User: My target is a DUF2442 domain-containing protein from Tistrella, possibly just one domain of it. Where does my nanobody sit on it?

Target: MVMGAPLPRLAEAEPLDGRRVRLLWMSGETAIVDLAPILASRRIYAPLLGNEALFRGLRIAEWGNAIQWDGDLEISAVWLHRAQCMSCN

Starting nanobody: EVQLVESGGGLVQPGGSLRLSCAASGFTFDDYAMGWFRQAPGQEREFVALIDDEGTNADYSDSAKGRFTISRDNAKNTVYLQMNSLKPEDTGVYFCAAVDPFRNLYSLGRYEYWGQGTQVTVSS

A model of the two together, with the target as the first chain:
């Protein structure tokens, strides 16, 4: 039985133009991810697509486990890390 | 109907081992991250271990690190907790739970589905 690798954790996140974010991971890795596909995948995220000011107010959760917005909205670091690999090229 | 059914608990002496299983049905198991939580009498339910939906990432509470291993078998819709080097303070009811991996996996309040629990008693 194989133990999983530790969950990825964020050090920083910065909103960019559109619905993109720049991520800095605790590992030192950096990436830019377009969140629009994730935000469109679930109805609960619709306010983030429609309200740029709300989107730009993102912050990282304590311990870097997620990015969060007002209104109890969040995307886990696991999904963000996965999304940066899927958005390659 | 969603069900999570824990099994494998029991009475064991300190230093012993147990393997808990949690069989899932009624939802798309592969789409969920899973966690194990425990509750001792008179205490709040506490995080023990978690594993992401693909089984590639896992984490543990400080008390579980090095002694417990979480794993999952998506073909069998089952999550496991291998518990080694058990101590009396590990005594409690152990619950498995499922959470949308978009959520913060460490937050107990995000877990959508819960099992009924299996008793683990570590007693000399």
């Amino acid at each position: 039985m194989v133990m999983g690798a530790p969950l990825p954790r964020l050090a920083e996140a910065e909103p960019l133009d559109g619905r993109r974010v720049r991520l800095l991971w605790m590992s030192g890795e950096t990436a830019i991810v377009d969140l629009a596909p994730i935000l469109a995948s679930r109805r609960i995220y619709a306010p983030l697509l429609g309200n740029e000011a709300l989107f730009r107010g993102l912050r990282i959760a304590e311990w870097g486990n997620a990015i969060q917005w007002d209104g109890d909205l969040e995307i886990s670091a696991v999904w963000l890390h996965r999304a940066q690999c899927m958005s390659c090229n | 109907e969603v069900q999570l059914v824990e099994s494998g608990g029991g009475l064991v002496q300190p230093g012993g081992s147990l393997r808990l299983s949690c069989a899932a049905s009624g939802f798309t198991f592969d789409d969920y991250a899973m966690g194990w939580f425990r509750q001792a009498p008179g205490q709040e339910r506490e995080f023990v271990a978690l594993i992401d939906d693909e089984g590639t990432n896992a984490d543990y509470s400080d008390s579980a690190k090095g002694r417990f291993t979480i794993s999952r078998d998506n073909a069998k819709n089952t999550v496991y907790l291998q518990m080694n080097s058990l101590k009396p303070e590990d005594t409690g009811v152990y619950f498995c739970a499922a959470v949308d991996p978009f959520r913060n996996l460490y937050s107990l309040g995000r877990y959508e589905y819960w099992g009924q629990g299996t008793q683990v008693t570590v007693s000399s």

Reply: The site spans the target's N-terminal loop, a strand around E74 to S76, and helices carrying R42, W79 and R82. Numbering is sequential along each chain, with no antibody scheme. All structures and outcomes here are computed, and none is measured in a lab.

User: Binder Y106, in CDR3, touches target N65. Estimate whether Y106→K improves, impairs, or maintains binding.

Reply: It likely improves binding, and this variant becomes the current lead. Lysine keeps target N65 and adds target L7, perhaps because its flexible chain fits between them.

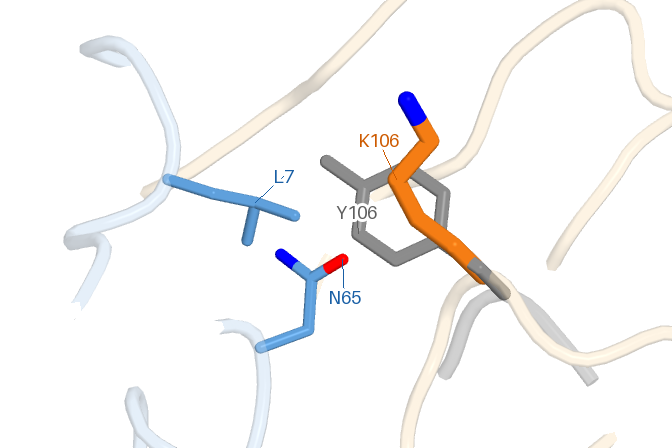
Y106→K beside target L7 and N65, with the old side chain gray, the new one orange and target residues blue. In every panel, a dashed line is a polar contact in that particular model; the description keeps to bonds found in a majority of the models.

User: Binder N57 hydrogen-bonds to the backbone of target A5 and P6 and touches L7. Binder N104 touches target N65 and bonds through its backbone to E74. Does N57→F + N104→G hurt binding?

Reply: Yes, predicted binding suffers, so the lead stays. Phenylalanine lies against target A5, L7, P8, V78 and H81 but gives up the hydrogen bonds. Glycine keeps only the backbone bond and may loosen CDR3. Either could be responsible.

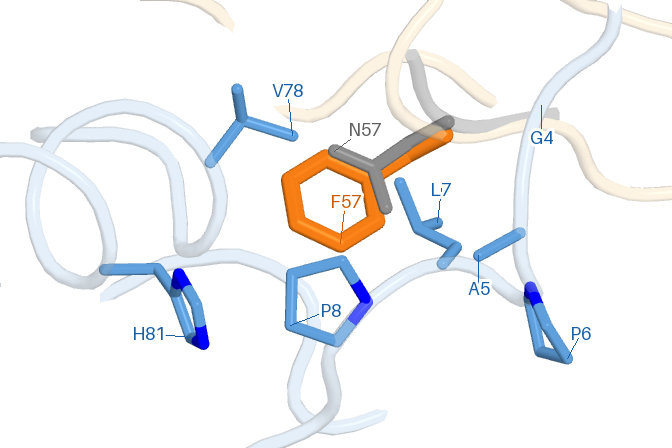
N57→F among target A5, P6, L7, P8, V78 and H81.

User: Binder E54 pairs with target R82, D59 touches target L7, F102 rests on target I38, R42, Y45 and W79, and R103 pairs with target D72 and E74. What does E54→D + D59→F + F102→M + R103→Y do to the complex?

Reply: It is predicted to weaken it greatly, and is dropped. The binder cannot be placed reliably, so the new contacts are unknown. Removing a positive charge opposite two target acids may contribute.

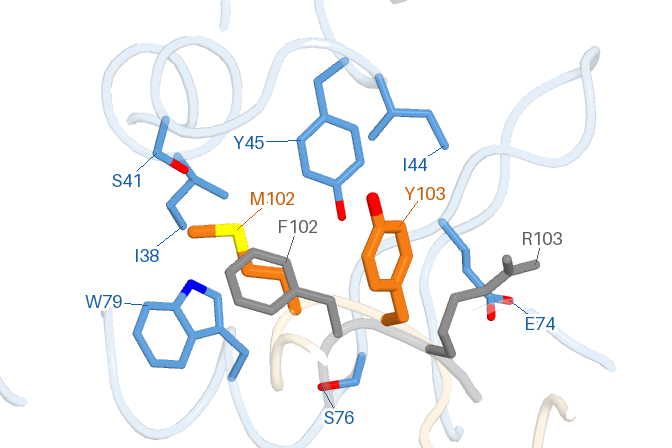
F102→M + R103→Y near target I38, Y45, E74, S76 and W79.

User: With that same helical patch and acidic pair as partners, does F102→W + R103→H improve, impair, or maintain binding?

Reply: It likely maintains binding, leaving the lead unchanged. Tryptophan adds target I75, while histidine trades the salt bridges for a hydrogen bond to target E74. The effects may be small or may cancel.

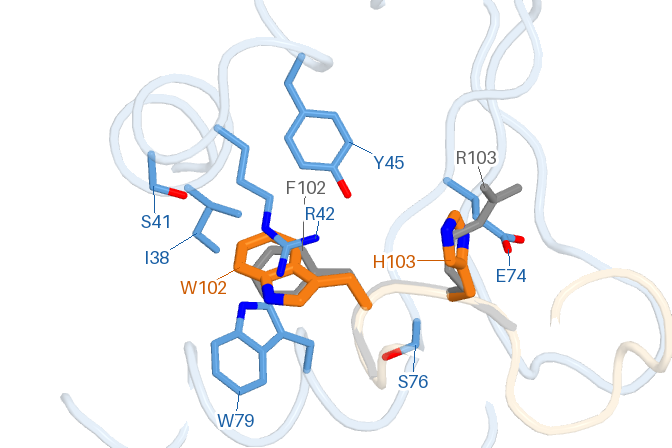
F102→W + R103→H near target I38, R42, Y45, E74 and W79.

User: Binder T56 bonds backbone to backbone with target A5, as F102 does with target S76 beside the helical patch. Before I order T56→I + F102→L, does it hurt?

Reply: No, it is predicted to help, and becomes the current lead. Both backbone bonds persist, and leucine's packing narrows to target R42 and W79. A smaller hydrophobic side chain may fit more comfortably, though this pair cannot separate the substitutions.

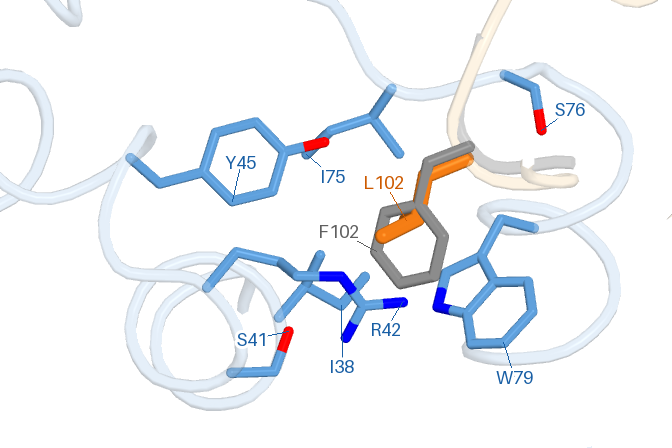
F102→L near target I38, R42, Y45, S76 and W79.

User: Binder D53 and D100 form salt bridges with target R82 and R42, respectively. What does D53→S + D100→T do to the strength of the complex?

Reply: It weakens it sharply in the prediction, so both aspartates stay. No dependable binding arrangement emerges. Lost charge pairing is a plausible cause, but neither position is tested alone.

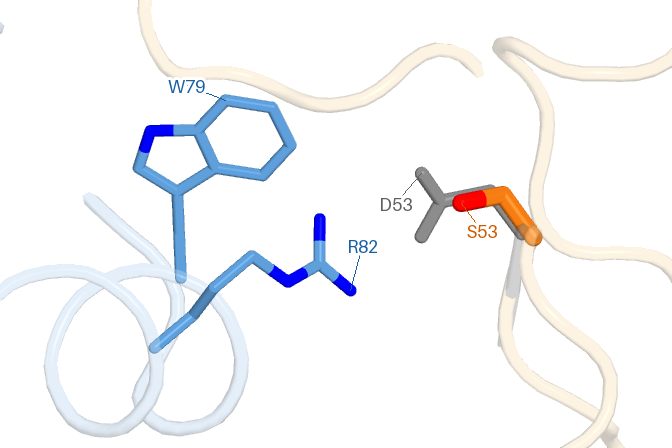
D53→S near target W79 and R82, with the variant laid onto the earlier design's pose.

User: Binder L102 touches target R42 and W79, and K106 touches target L7 and N65. Estimate the effect of reverting both, L102→F + K106→Y.

Reply: It likely impairs binding greatly, and the lead stands. Phenylalanine regains target I38 and Y45, and tyrosine keeps lysine's partners, while binder N57 loses its bond to target P6. These contacts hardly explain so large a drop.

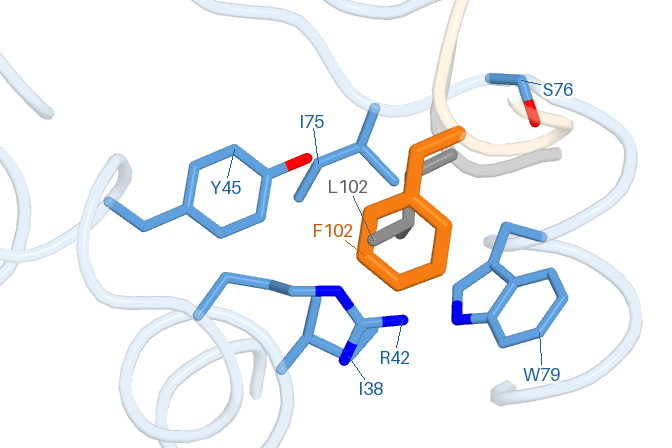
L102→F near target I38, R42, Y45, I75, S76 and W79.

User: Binder N57 still bonds to the target's N-terminal loop, and R103 pairs with target D72 and E74. Does N57→W + R103→H hurt binding?

Reply: No, it is expected to help, making this the current lead. Tryptophan spans target A5 through P8, V78 and H81, while histidine hydrogen-bonds to target E74. Covering that largely nonpolar surface may outweigh the lost polar contacts, although neither substitution is isolated.

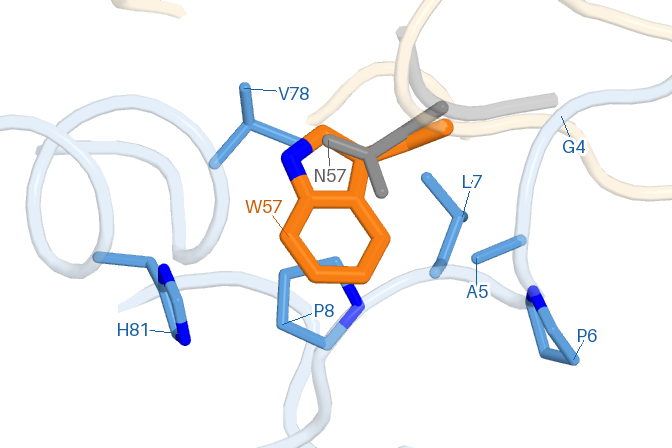
N57→W among target A5, P6, L7, P8, V78 and H81.

User: Binder W57 now covers that surface, H103 bonds to target E74, E54 pairs with target R82, and V99 has no steady partner. What does E54→Y + W57→F + V99→I + H103→R do?

Reply: It strengthens the modelled complex, and all four carry forward. Tyrosine leans on target R82 without a salt bridge, phenylalanine keeps tryptophan's partners except target P6, and isoleucine has no lasting contact. Arginine restores the salt bridges to target D72 and E74, and binder L102 now reaches target I38 and Y45. Charge pairing and packing may both contribute.

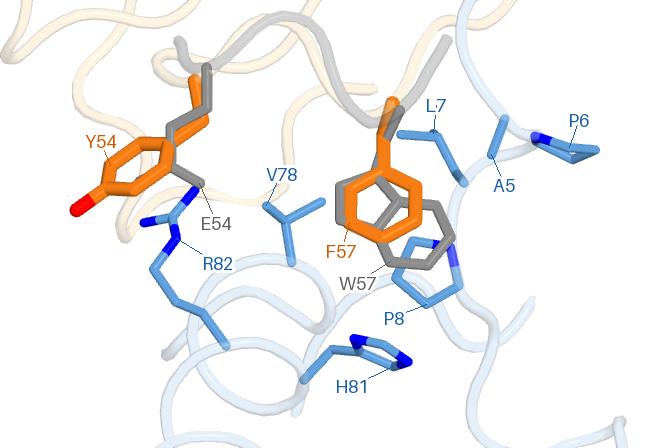
W57→F + E54→Y near target A5, L7, P8, V78, H81 and R82.

User: Binder D30, in CDR1, makes no consistent target contact. Does D30→S improve, impair, or maintain binding?

Reply: It likely maintains it, so the lead keeps aspartate. Serine finds no partner either, presumably being too far away.

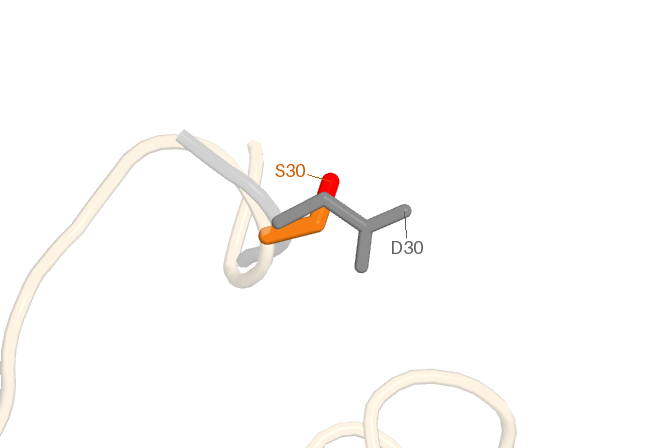
D30→S, with no target residue close enough to draw.

User: Binder G109, in CDR3, also lacks a steady partner. Before I order G109→S, does it hurt?

Reply: No, it is predicted to be essentially neutral, and is not adopted. Serine adds no contact, and the loop apparently does not need glycine's flexibility here.

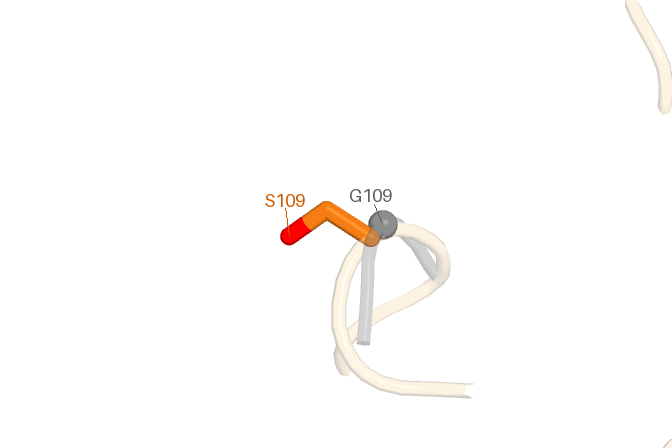
G109→S, with no target residue within drawing range.

User: Neighboring binder L108 does not steadily touch the target. What does L108→Q do to the complex?

Reply: Nothing notable is predicted, and the lead stays. Glutamine also remains off the interface, which probably explains why its polarity is tolerated.

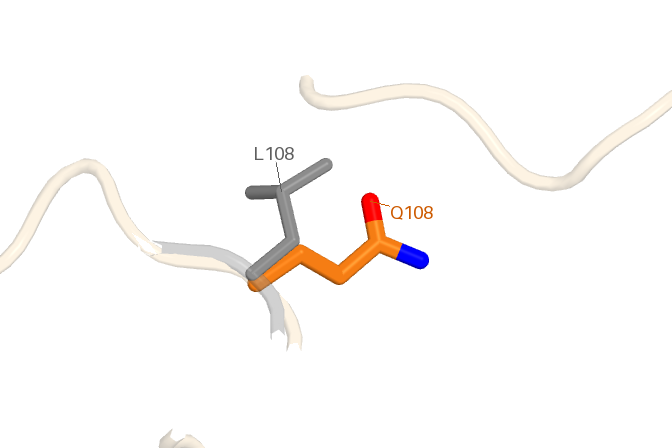
L108→Q, with no target residue near enough to show.

User: Binder I56 bonds through its backbone to target A5. Estimate the effect of I56→T.

Reply: It likely maintains binding, and the lead keeps isoleucine. Threonine makes the same backbone bond. This suggests that F102→L drives the earlier paired gain, though the surrounding sequence now differs.

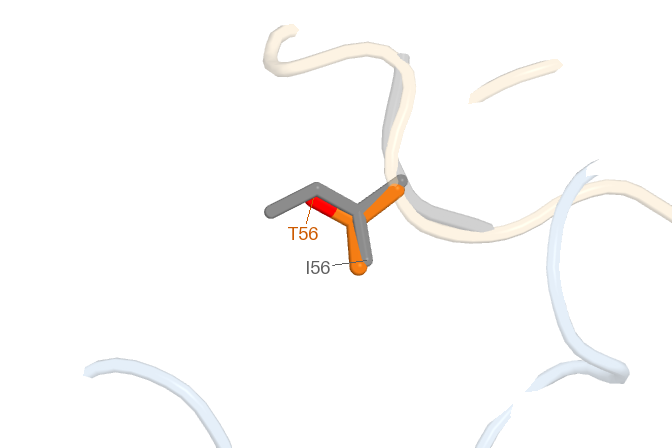
I56→T, with no target residue close enough to draw.

User: Does combining L108→Q + G109→S, both without steady target partners, hurt binding?

Reply: No, the prediction is essentially neutral, so the lead holds. Neither new side chain engages the target, consistent with the single substitutions.

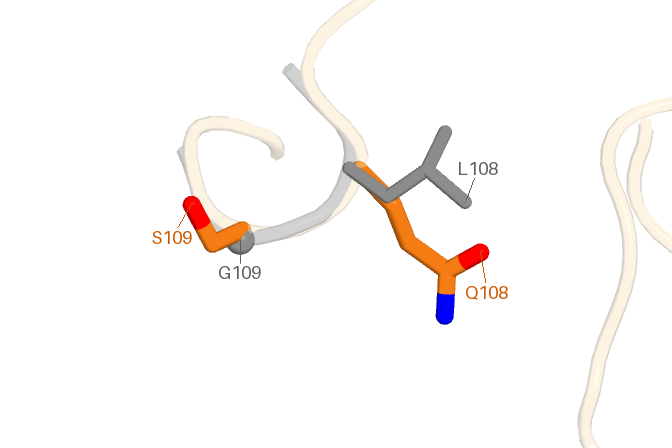
L108→Q + G109→S, with no target residue within drawing range.

User: What does D30→S + G109→S, also off the interface, do to the strength of the complex?

Reply: Nothing notable is expected, and the lead is unchanged. Neither serine reaches the target. Binder A58 loses contact with target G4, and L102 with target R42, apparently at little cost.

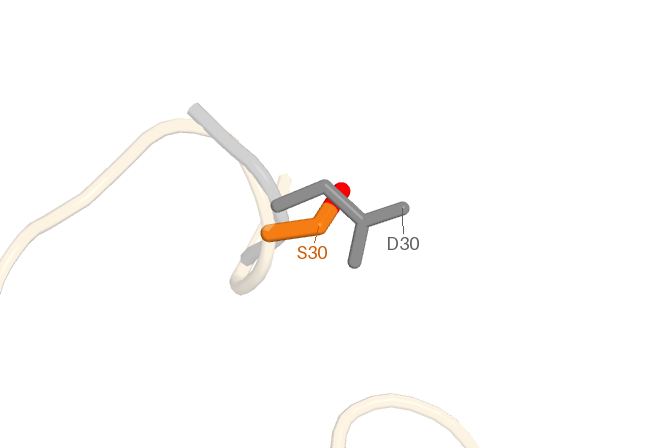
D30→S, with no target residue near enough to show.

User: Binder P101 hydrogen-bonds through its backbone to target S76. Estimate whether P101→T improves, impairs, or maintains binding.

Reply: It likely maintains binding, and proline stays. Threonine preserves the bond, suggesting that the loop can hold this shape without proline's ring.

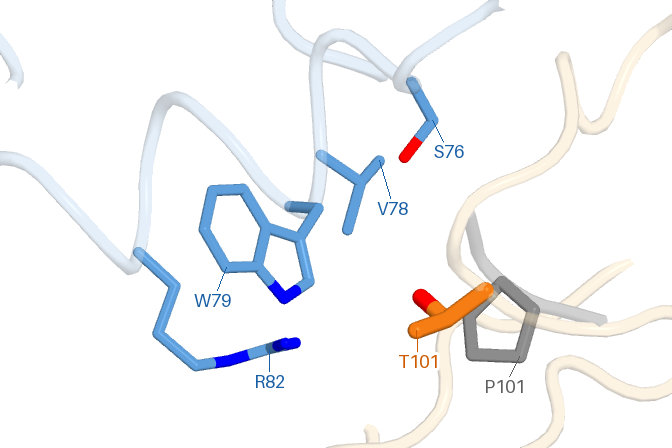
P101→T near target S76, V78, W79 and R82.

User: Which design comes out best overall?

Reply: The current lead, which is predicted to bind far better than the start. It carries E54→Y + T56→I + N57→F + V99→I + F102→L + Y106→K.

Final nanobody: EVQLVESGGGLVQPGGSLRLSCAASGFTFDDYAMGWFRQAPGQEREFVALIDDYGIFADYSDSAKGRFTISRDNAKNTVYLQMNSLKPEDTGVYFCAAIDPLRNLKSLGRYEYWGQGTQVTVSS

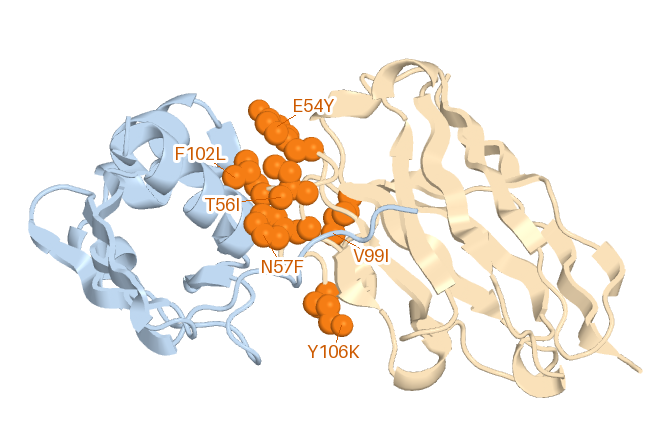
The whole final complex, with the target pale blue, the binder pale orange and side chains that differ from the start as orange spheres.

User: What does this target want from a binder?

Reply: In CDR2, the predictions favor an aromatic residue at 57, between target L7, P8, V78 and H81, with binder D52, D53 and Y54 around target R82. In CDR3, they favor leucine at 102 against target I38, R42, Y45 and W79, and lysine at 106 beside target L7. Binder R103 and R110 complement the target's acidic patch, although histidine also serves at 103. Most of these preferences are inferred from combined substitutions.

Binder positions 56 and 101 bond through the backbone and tolerate threonine, while the substitutions at 30, 108 and 109 change little. The predictions argue against neutralizing binder D53 and D100 together, restoring F102 and Y106 together, or combining E54→D + D59→F + F102→M + R103→Y. Keeping binder N104 also looks prudent, since F57 appears in the best design with it and in a poorer variant with glycine there.